The site on this MaoC-like domain-containing protein is made mostly of β-strands, with a few hydrophobic and aromatic side chains scattered among many polar and charged ones. A binder has to cover the nonpolar patches while replacing the hydrogen bonds that the polar groups make with water, and it must accommodate charges of both signs, with glutamates in the majority.

Target sequence: MLLGKTHKLGRKLEEISVGEKLSLTERIEDRDLLLYLGLTNDANPLYIQHDYASQTVYKKPIVPSIMLTGIITTAVSKYLPGPGSYIMKQEINFLKPVYHYATIQFLFEVTEINNDDQTVTIYVEAFDEIEERVLLANVLVSPPQII

Starting nanobody (VHH): QVQLVESGGGLVQAGGSLRLSCAASGRTSNIRRMGWYRQAPGKQRELVAAITLTGRTRYGDFVKGRFTISRGNAKNTVYLQMNSLSVEDTAVYYCAAEDISLSVGAVRKADDFDYWGQGTQVTVSS

Folding the sequences together gives this model.
């Protein structure tokens, strides 16, 4: 692995304001399912077996909910607050199944800043291609801090 | 390209009510957040109310429950019901809209909207 210079850290608490927004659009591709299975050993037939899934109300394999959560954590790590952020808590409701190759729009908004705890609360909603909400979340984050 | 047109402004006596409308036209398929901002002479523009596609709302502190933002069935229209108006509410009221296709992957400030209307004057007389 190449050693590189430290990249710019994300924003500190004092640089973040309530109402800041981020949007991401992600297409859910099946190659990420293989990585999920390898990482987690979660071989739930609902995620991987067409024969089983076709016999359920879902009719075909669905995207594991944790893969959607990974998009949220990536957004925190890359953008808001960005590199060096620590996720302290996530509360996520999965409202509608997501199928492979769906295009999902994620909307993030800073809803609270707590100076006493040095934390930021980010509200997340995600929408499918017909504009129906597939998840909502509240994410509690500690922004990067330099000693 | 999207155009925002405000209506419903005018002169009203203190304690009265007004209802503002904002209609978005053009390529509106990616319009998500919409809101109302106001600016009085010599003051900075400030948030009045904002609403998401699914109806989640946010209000400026000065609103104190007097104003209600809502979104029409077509999602391209927002309304601002303003009650218990006072002379301090006199300002130009602007509609704003966010187009999520224009800034994917970029963090935006709360008042960083892509489209703004021309504004409608609200004047509250004592």
């Amino acid at each position: 692995m190449l050693l590189g210079k430290t990249h710019k850290l994300g924003r500190k608490l004092e640089e973040i304001s309530v109402g800041e927004k981020l949007s991401l659009t992600e297409r859910i591709e099946d190659r990420d399912l293989l990585l999920y299975l390898g990482l987690t050993n979660d071989a739930n037939p609902l995620y991987i077996q067409h024969d089983y899934a076709s016999q359920t109300v879902y009719k075909k394999p669905i995207v594991p909910s944790i893969m959607l959560t990974g998009i949220i954590t990536t957004a925190v790590s890359k953008y808001l607050p960005g590199p060096g952020s620590y996720i302290m808590k996530q509360e996520i409701n999965f409202l509608k199944p997501v199928y492979h190759y769906a295009t999902i729009q994620f909307l993030f908004e800073v809803t609270e800043i707590n100076n006493d705890d040095q934390t930021v609360t980010i509200y997340v909603e995600a929408f499918d291609e017909i504009e129906e909400r597939v998840l909502l979340a509240n994410v509690l984050v500690s922004p990067p801090q330099i000693i | 390209q999207v155009q925002l047109v405000e209506s419903g402004g005018g002169l009203v006596q203190a304690g009265g009510s007004l209802r503002l409308s904002c209609a978005a036209s053009g390529r509106t398929s990616n319009i998500r957040r919409m809101g109302w901002y106001r600016q009085a002479p010599g003051k900075q523009r400030e948030l009045v109310a904002a609403i998401t596609l699914t109806g989640r709302t946010r209000y400026g502190d000065f609103v104190k429950g007097r104003f209600t933002i809502s979104r029409g069935n077509a999602k391209n229209t927002v309304y601002l019901q303003m009650n218990s108006l006072s002379v301090e509410d006199t300002a130009v009221y602007y509609c704003a809209a966010e187009d999520i296709s224009l800034s994917v992957g970029a963090v935006r400030k709360a008042d960083d909207f892509d489209y703004w209307g021309q504004g409608t004057q609200v004047t509250v007389s004592s």

Every structure and outcome described here is computed, and none rests on a binding measurement. Residues are numbered sequentially along each chain, without an antibody numbering scheme. Each step changes the template, meaning the best design so far.

In the starting model, the nanobody's CDR1 and CDR2 loops face target residues including Gln105, Leu107, Glu109, Phe127 and Glu131, while CDR3 runs along the target from Gly19 to Leu24.

## Step 1: Arg32Ser

Arg32 in CDR1 hydrogen-bonds to the target's Gln105, rests against its Leu107 and forms a salt bridge with its Glu131. With serine here, predicted binding is far weaker, and the change is dropped. The variant cannot be placed reliably on the target, but serine is probably too short to replace these contacts, and it has no charge.

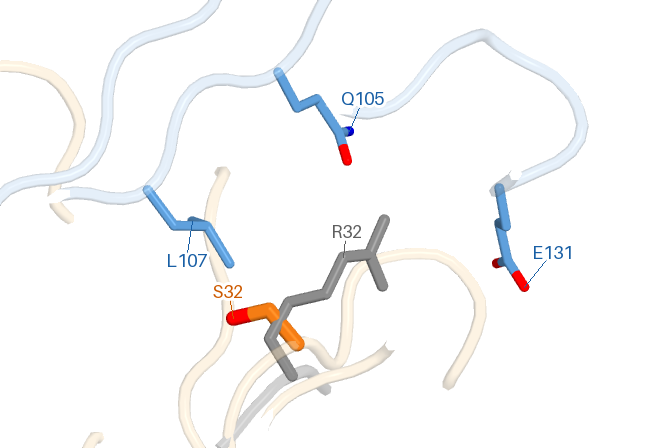
Arg32Ser beside target Gln105, Leu107 and Glu131, with the old side chain gray, the new one orange and the target's residues blue. Each close-up shows one of several predicted models, with close polar atoms joined by dashes; the text goes by what most predictions agree on, which may be fewer bonds.

## Step 2: Arg108Ser

Arg108 in CDR3 pairs its backbone with that of target Lys21. The serine variant is predicted to bind far worse and is set aside. No dependable complex emerges. Serine could make the same backbone hydrogen bond, so that contact does not explain the loss; arginine may help through its charge or by supporting the loop's shape.

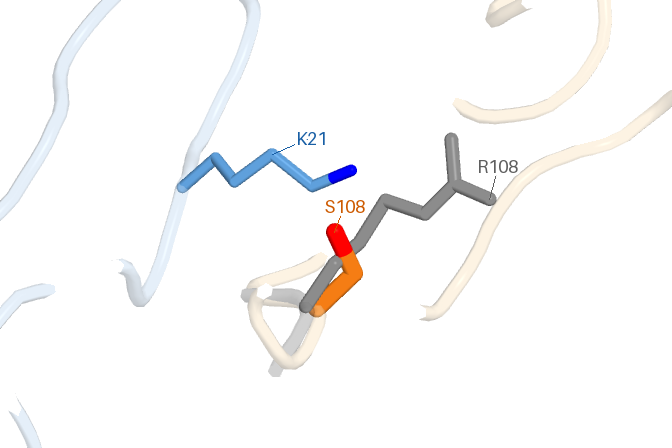
Arg108Ser beside target Lys21.

## Step 3: Leu53Ile, Thr54Val and Ala110Lys

In CDR2, Leu53 touches target Glu131, while Thr54 hydrogen-bonds to target Glu125 and lies against Phe127 and Arg133. In CDR3, Ala110 touches target Gly19 and bonds through its backbone to target Lys21. The modelled interaction gets much weaker with these three changes, so the template stays. The binding geometry becomes uncertain. Losing the threonine hydroxyl or crowding position 110 could be responsible, but the effects cannot be separated.

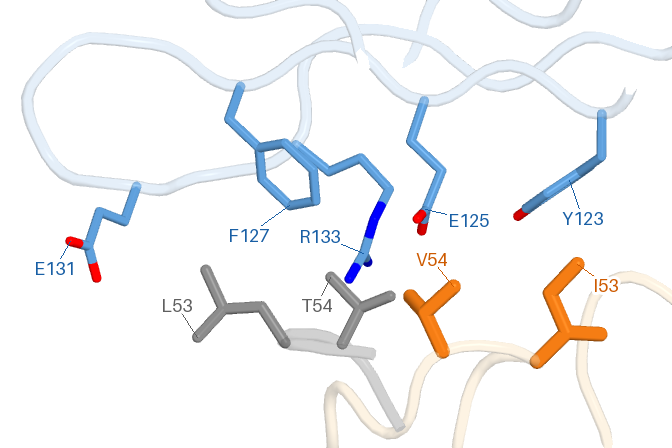
Thr54Val and Leu53Ile with target Tyr123, Glu125, Phe127, Glu131 and Arg133.

## Step 4: Ala106Ile

Ala106 in CDR3 only grazes the target's Lys21 and Leu22. Isoleucine is predicted to boost binding, and this design becomes the template. The new side chain makes equally little contact, although binder Arg108 now lies against target Lys21 and binder Val107 loses touch with target Glu20. The benefit may be indirect, since β-branched residues favor the extended backbone that suits pairing with a strand.

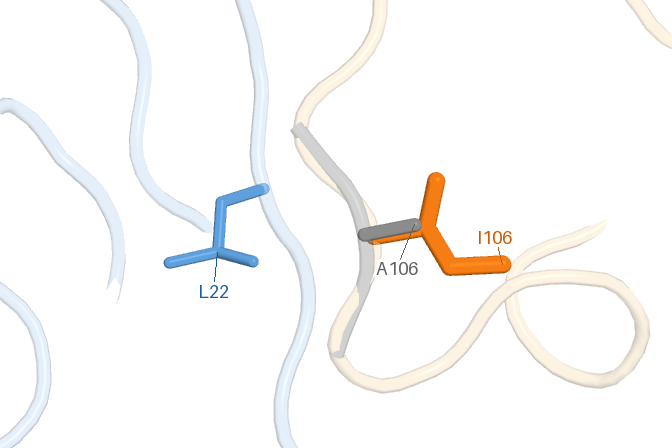
Ala106Ile beside target Leu22.

## Step 5: Ile100Tyr

Ile100 in CDR3 sits against the target's Ser23, Gln105 and Leu107. Tyrosine leaves predicted binding about the same and is not adopted. It keeps the first two contacts and gives up Leu107, while binder Arg108 loses its packing against target Lys21. The position appears to have room for a ring.

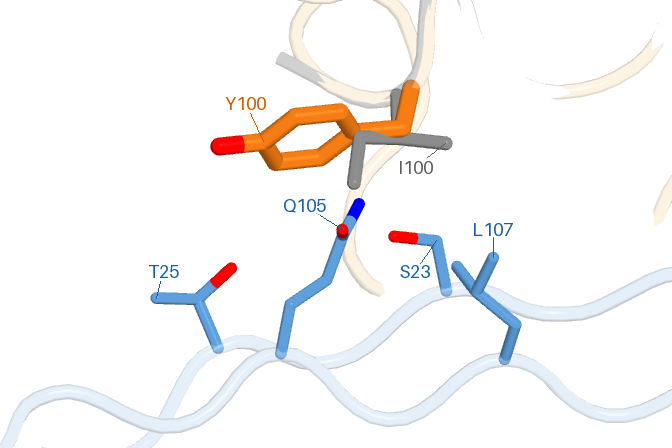
Ile100Tyr with target Ser23, Thr25, Gln105 and Leu107.

## Step 6: Arg33Tyr

Arg33 in CDR1 forms a salt bridge with target Glu109 and a hydrogen bond to the backbone of target Phe108, but it also presses against the positively charged target Lys21. The tyrosine variant is comparable by the score, and the template stands. Of these contacts, tyrosine keeps only the packing on Lys21. Binder Val107 regains target Glu20, and binder Arg108 stops packing against Lys21. Relief from charge repulsion may offset the lost polar bonds.

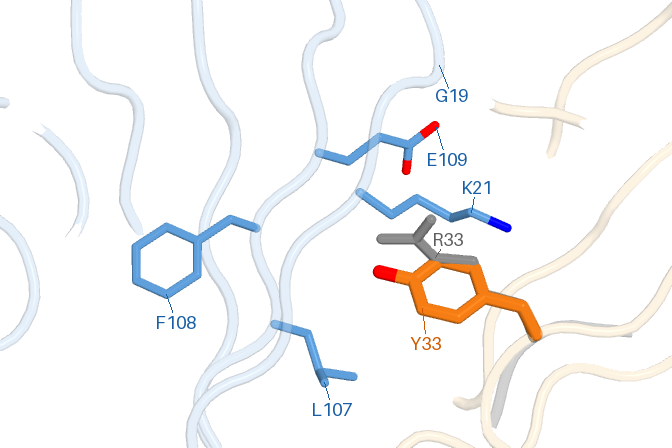
Arg33Tyr with target Gly19, Lys21, Leu107, Phe108 and Glu109.

## Step 7: Ser29His

Ser29 in CDR1 has only glancing contact with target Glu131. The modelled interaction is essentially unchanged with histidine, so serine stays. Histidine engages the glutamate no more closely, suggesting that this position is peripheral.

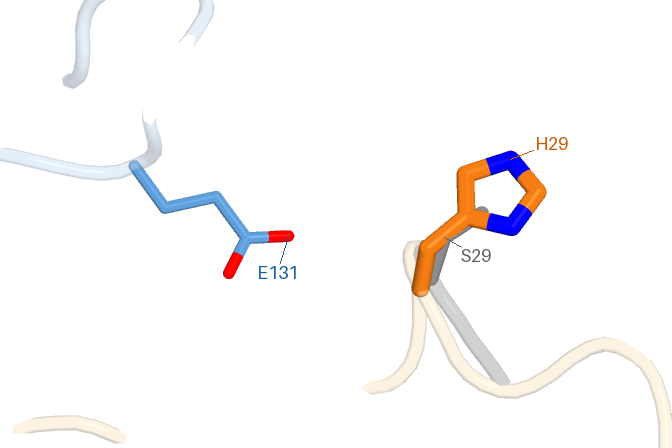
Ser29His beside target Glu131.

## Step 8: Arg33Phe

Phenylalanine replaces the arginine that bonds to target Glu109 and Phe108 and lies against Lys21. The variant is predicted to bind about as well and is not carried forward. The ring touches only Lys21, and binder Val107 and Arg108 respond as they do to tyrosine. Binder Lys75 also gains a salt bridge to target Glu131, without evident net benefit. Tyrosine's hydroxyl seems to matter little here.

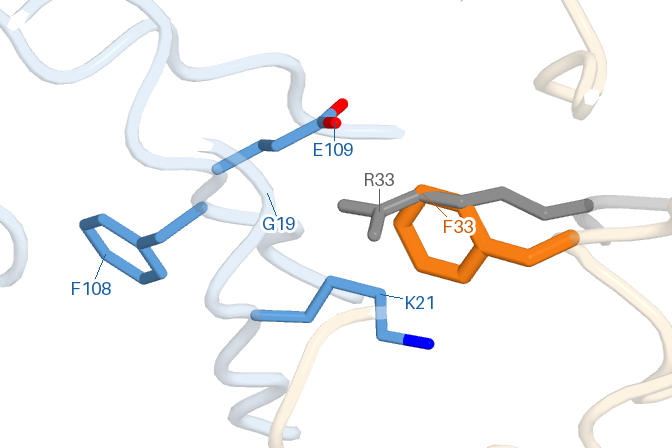
Arg33Phe with target Gly19, Lys21, Phe108 and Glu109.

## Step 9: Asn30Gln, Thr52Arg and Arg108Gln

Asn30 in CDR1 hydrogen-bonds to target Gln105, Thr52 in CDR2 brushes target Glu125, and Arg108 in CDR3 has both packing and a backbone bond with target Lys21. Together the changes are predicted to diminish binding, and none is kept. The model gives no trustworthy contacts. Step 2 makes the loss of Arg108 a plausible cause, though either of the other changes could contribute.

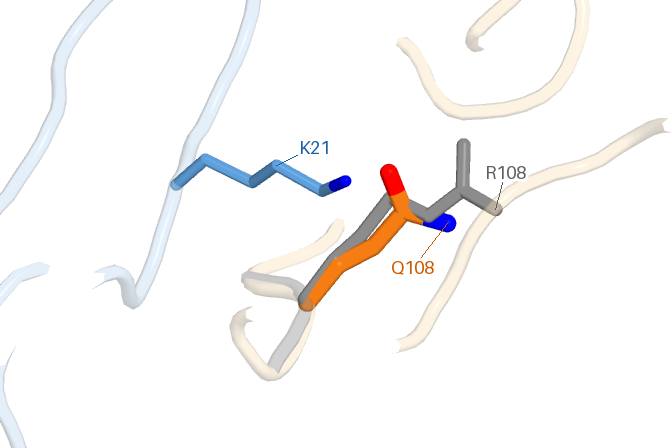
Arg108Gln beside target Lys21.

## Step 10: Arg32Leu

Leucine puts a nonpolar side chain where Arg32 meets the target's Gln105, Leu107 and Glu131. The result is far inferior by the score, and arginine remains. As with serine, no convincing arrangement is found. Hydrophobic bulk apparently cannot stand in for arginine's reach, charge and hydrogen bonding.

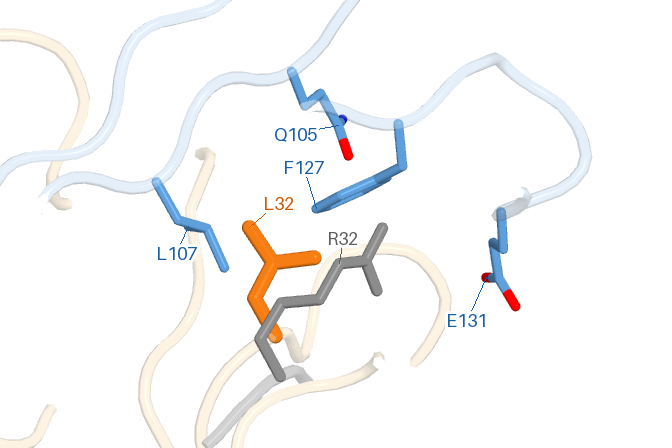
Arg32Leu with target Gln105, Leu107, Phe127 and Glu131.

## Step 11: Arg33His

Histidine offers a smaller, polar ring in place of Arg33, next to target Lys21, Phe108 and Glu109. Predicted binding holds level, and the template is retained. Histidine touches only Lys21, and binder Arg108 again loses its packing there. Three different rings now match arginine, consistent with its attractions and repulsion roughly cancelling.

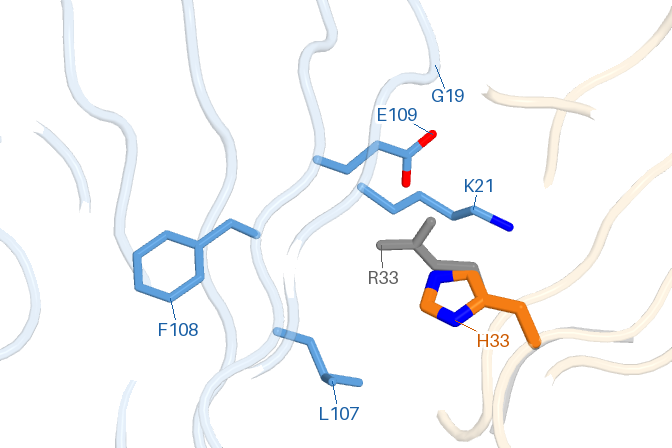
Arg33His with target Gly19, Lys21, Leu107, Phe108 and Glu109.

## Step 12: Arg58Tyr

Arg58 in CDR2 forms a salt bridge with target Glu109. With tyrosine the design is predicted to bind worse, so the change is discarded. Tyrosine lies against the glutamate and hydrogen-bonds to it, but a neutral donor probably compensates its charge less well.

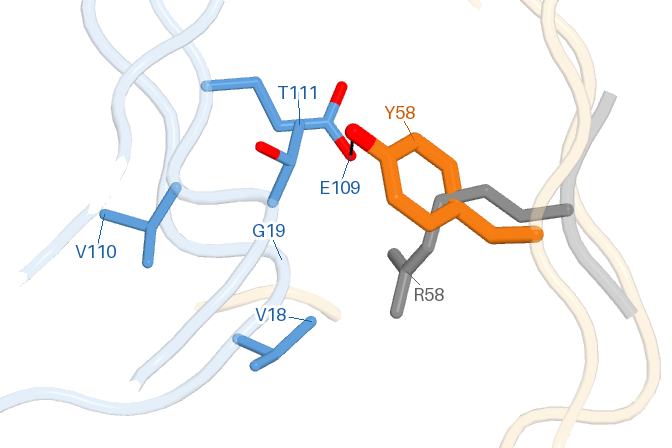
Arg58Tyr with target Val18, Gly19, Glu109, Val110 and Thr111.

## Step 13: Gly105Ile

Gly105 in CDR3 shares a backbone hydrogen bond with target Ser23. The modelled interaction gets far weaker with isoleucine, and glycine is kept. The variant has no well-defined position on the target. A branched side chain may block the close approach of the two backbones, or forbid a conformation that glycine allows.

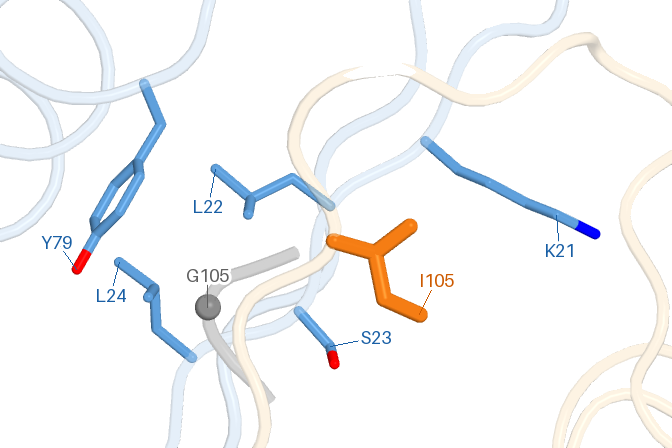
Gly105Ile laid onto the template's pose, with target Lys21, Leu22, Ser23, Leu24 and Tyr79.

## Step 14: Thr54Tyr

In the current template, Thr54 hydrogen-bonds to target Glu125 and touches Phe127. Predicted binding is far stronger with tyrosine, making this the new template. Tyrosine gives up Glu125, lies against target Phe127 and Arg133, and hydrogen-bonds to the backbone of target Glu131. A broad ring suits both aromatic and arginine neighbors, which may explain the gain.

Other contacts shift too. Binder Asp112 gains a backbone bond to target Lys21, and binder Arg33 no longer holds its charge close to that lysine. Binder Arg58 loses its salt bridge, and binder Val107 leaves target Leu22.

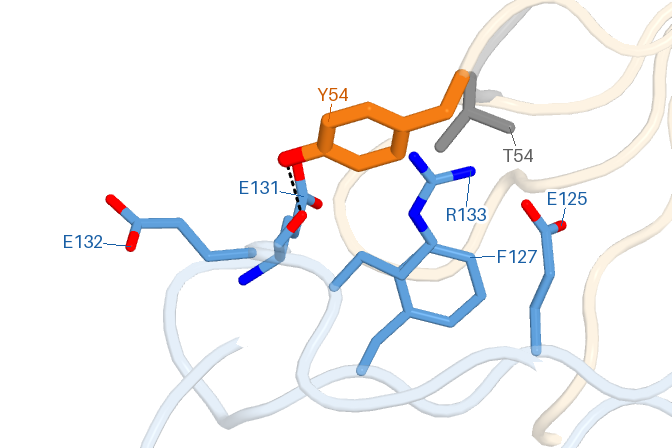
Thr54Tyr with target Glu125, Phe127, Glu131, Glu132 and Arg133.

## Step 15: Leu53Tyr, Tyr54Gly and Ile100His

Binder Leu53 and Tyr54 now both touch target Phe127, with Tyr54 also reaching Arg133 and Glu131. Binder Ile100 contacts target Ser23, Gln105 and Leu107 and bonds through its backbone to Ser23. The combination is superior by the score, and all three changes enter the template.

Tyr53 lies against target Phe127 and Glu131 and hydrogen-bonds to the latter, while the Gly54 backbone bonds to target Glu125. His100 stays against target Ser23 and Gln105 and bonds to Thr25 and the Leu24 backbone. Elsewhere, binder Thr52 bonds to target Glu125, binder Arg58 recovers its salt bridge to target Glu109, and binder Arg33 trades its own for a hydrogen bond to target Ser23. Moving the ring to position 53 may let CDR2 cover Phe127 and satisfy Glu125 at once, but this step alone cannot assign the credit.

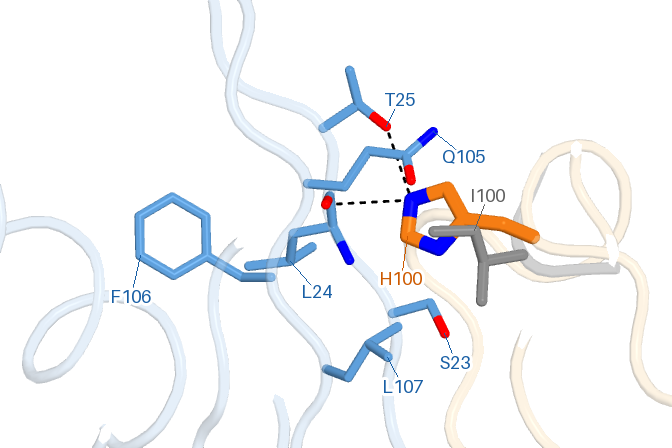
Ile100His with target Ser23, Leu24, Thr25, Gln105, Phe106 and Leu107.

## Step 16: Gly54Tyr

Gly54, whose backbone bonds to target Glu125, returns to tyrosine. This is predicted to diminish binding greatly, and glycine stays. The ring contacts target Phe127, Glu132 and Arg133 and bonds to the backbones of Glu131 and Arg133, while binder Arg33 regains its salt bridge. Position 54 loses its Glu125 bond, but that also happens in step 14, so the contacts alone do not explain the result. The value of tyrosine seems to depend on its surroundings: with Tyr53 present, two adjacent rings may compete for the same patch or strain the loop.

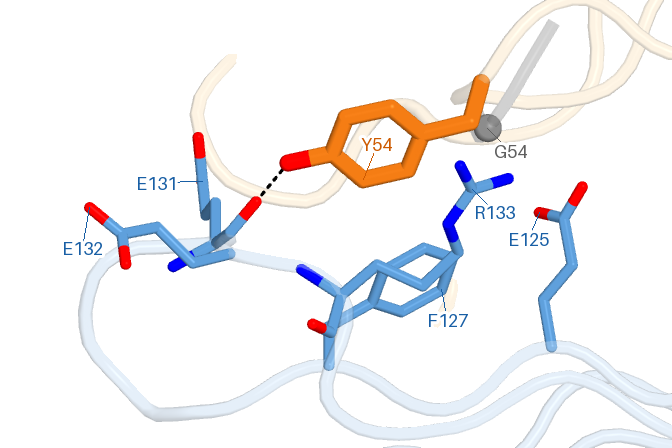
Gly54Tyr with target Glu125, Phe127, Glu131, Glu132 and Arg133.

## Step 17: His100Arg

Binder His100 touches target Ser23 and Gln105 and hydrogen-bonds to Leu24 and Thr25. The arginine variant is predicted to bind worse and is not kept. Arginine bonds to Thr25 and Gln105 but loses Ser23 and Leu24. Binder Arg33 also leaves target Ser23 and Leu107 and returns to Glu109. A long, flexible side chain probably fits this spot less well than a compact ring.

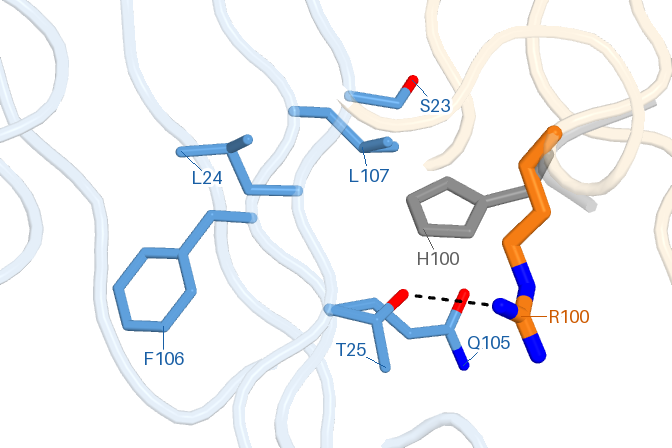
His100Arg with target Ser23, Leu24, Thr25, Gln105, Phe106 and Leu107.

The best design overall is the template from step 15, which differs from the start by Leu53Tyr, Thr54Gly, Ile100His and Ala106Ile. It is predicted to bind far better than the starting nanobody, and its interface is modelled with confidence.

Final sequence: QVQLVESGGGLVQAGGSLRLSCAASGRTSNIRRMGWYRQAPGKQRELVAAITYGGRTRYGDFVKGRFTISRGNAKNTVYLQMNSLSVEDTAVYYCAAEDHSLSVGIVRKADDFDYWGQGTQVTVSS

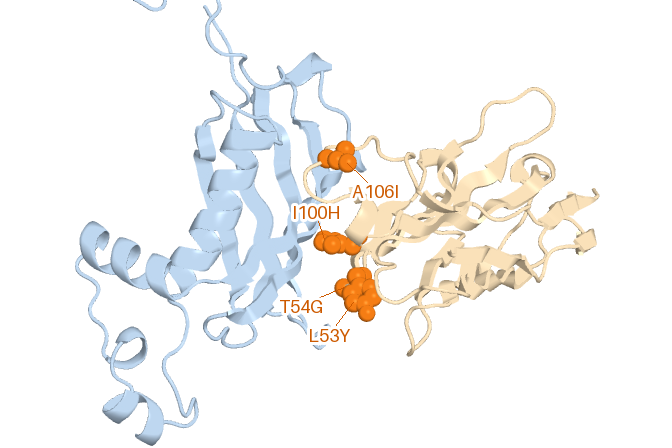
The whole final complex, with the target pale blue, the binder pale orange and the side chains that differ from the start as orange spheres.

The predictions favor a binder whose CDR3 pairs backbone to backbone with target Lys21 and Ser23. In that loop they favor glycine at 105, isoleucine over alanine at 106 and arginine at 108, even though the side-chain contacts at these positions look modest. They also favor arginine at binder position 32, spanning target Gln105, Leu107 and Glu131, and arginine over tyrosine at 58, facing target Glu109.

Around target Phe127, the preferred designs carry one CDR2 tyrosine, best at 53 with glycine at 54 bonding to target Glu125. At binder position 100, histidine's compact, hydrogen-bonding ring is preferred to arginine. Position 33 tolerates aromatic rings and position 29 tolerates histidine, without predicted gain. The changes to avoid, by these predictions, are shorter neutral residues at 32 or 108, bulk at 105, and tyrosines side by side at 53 and 54.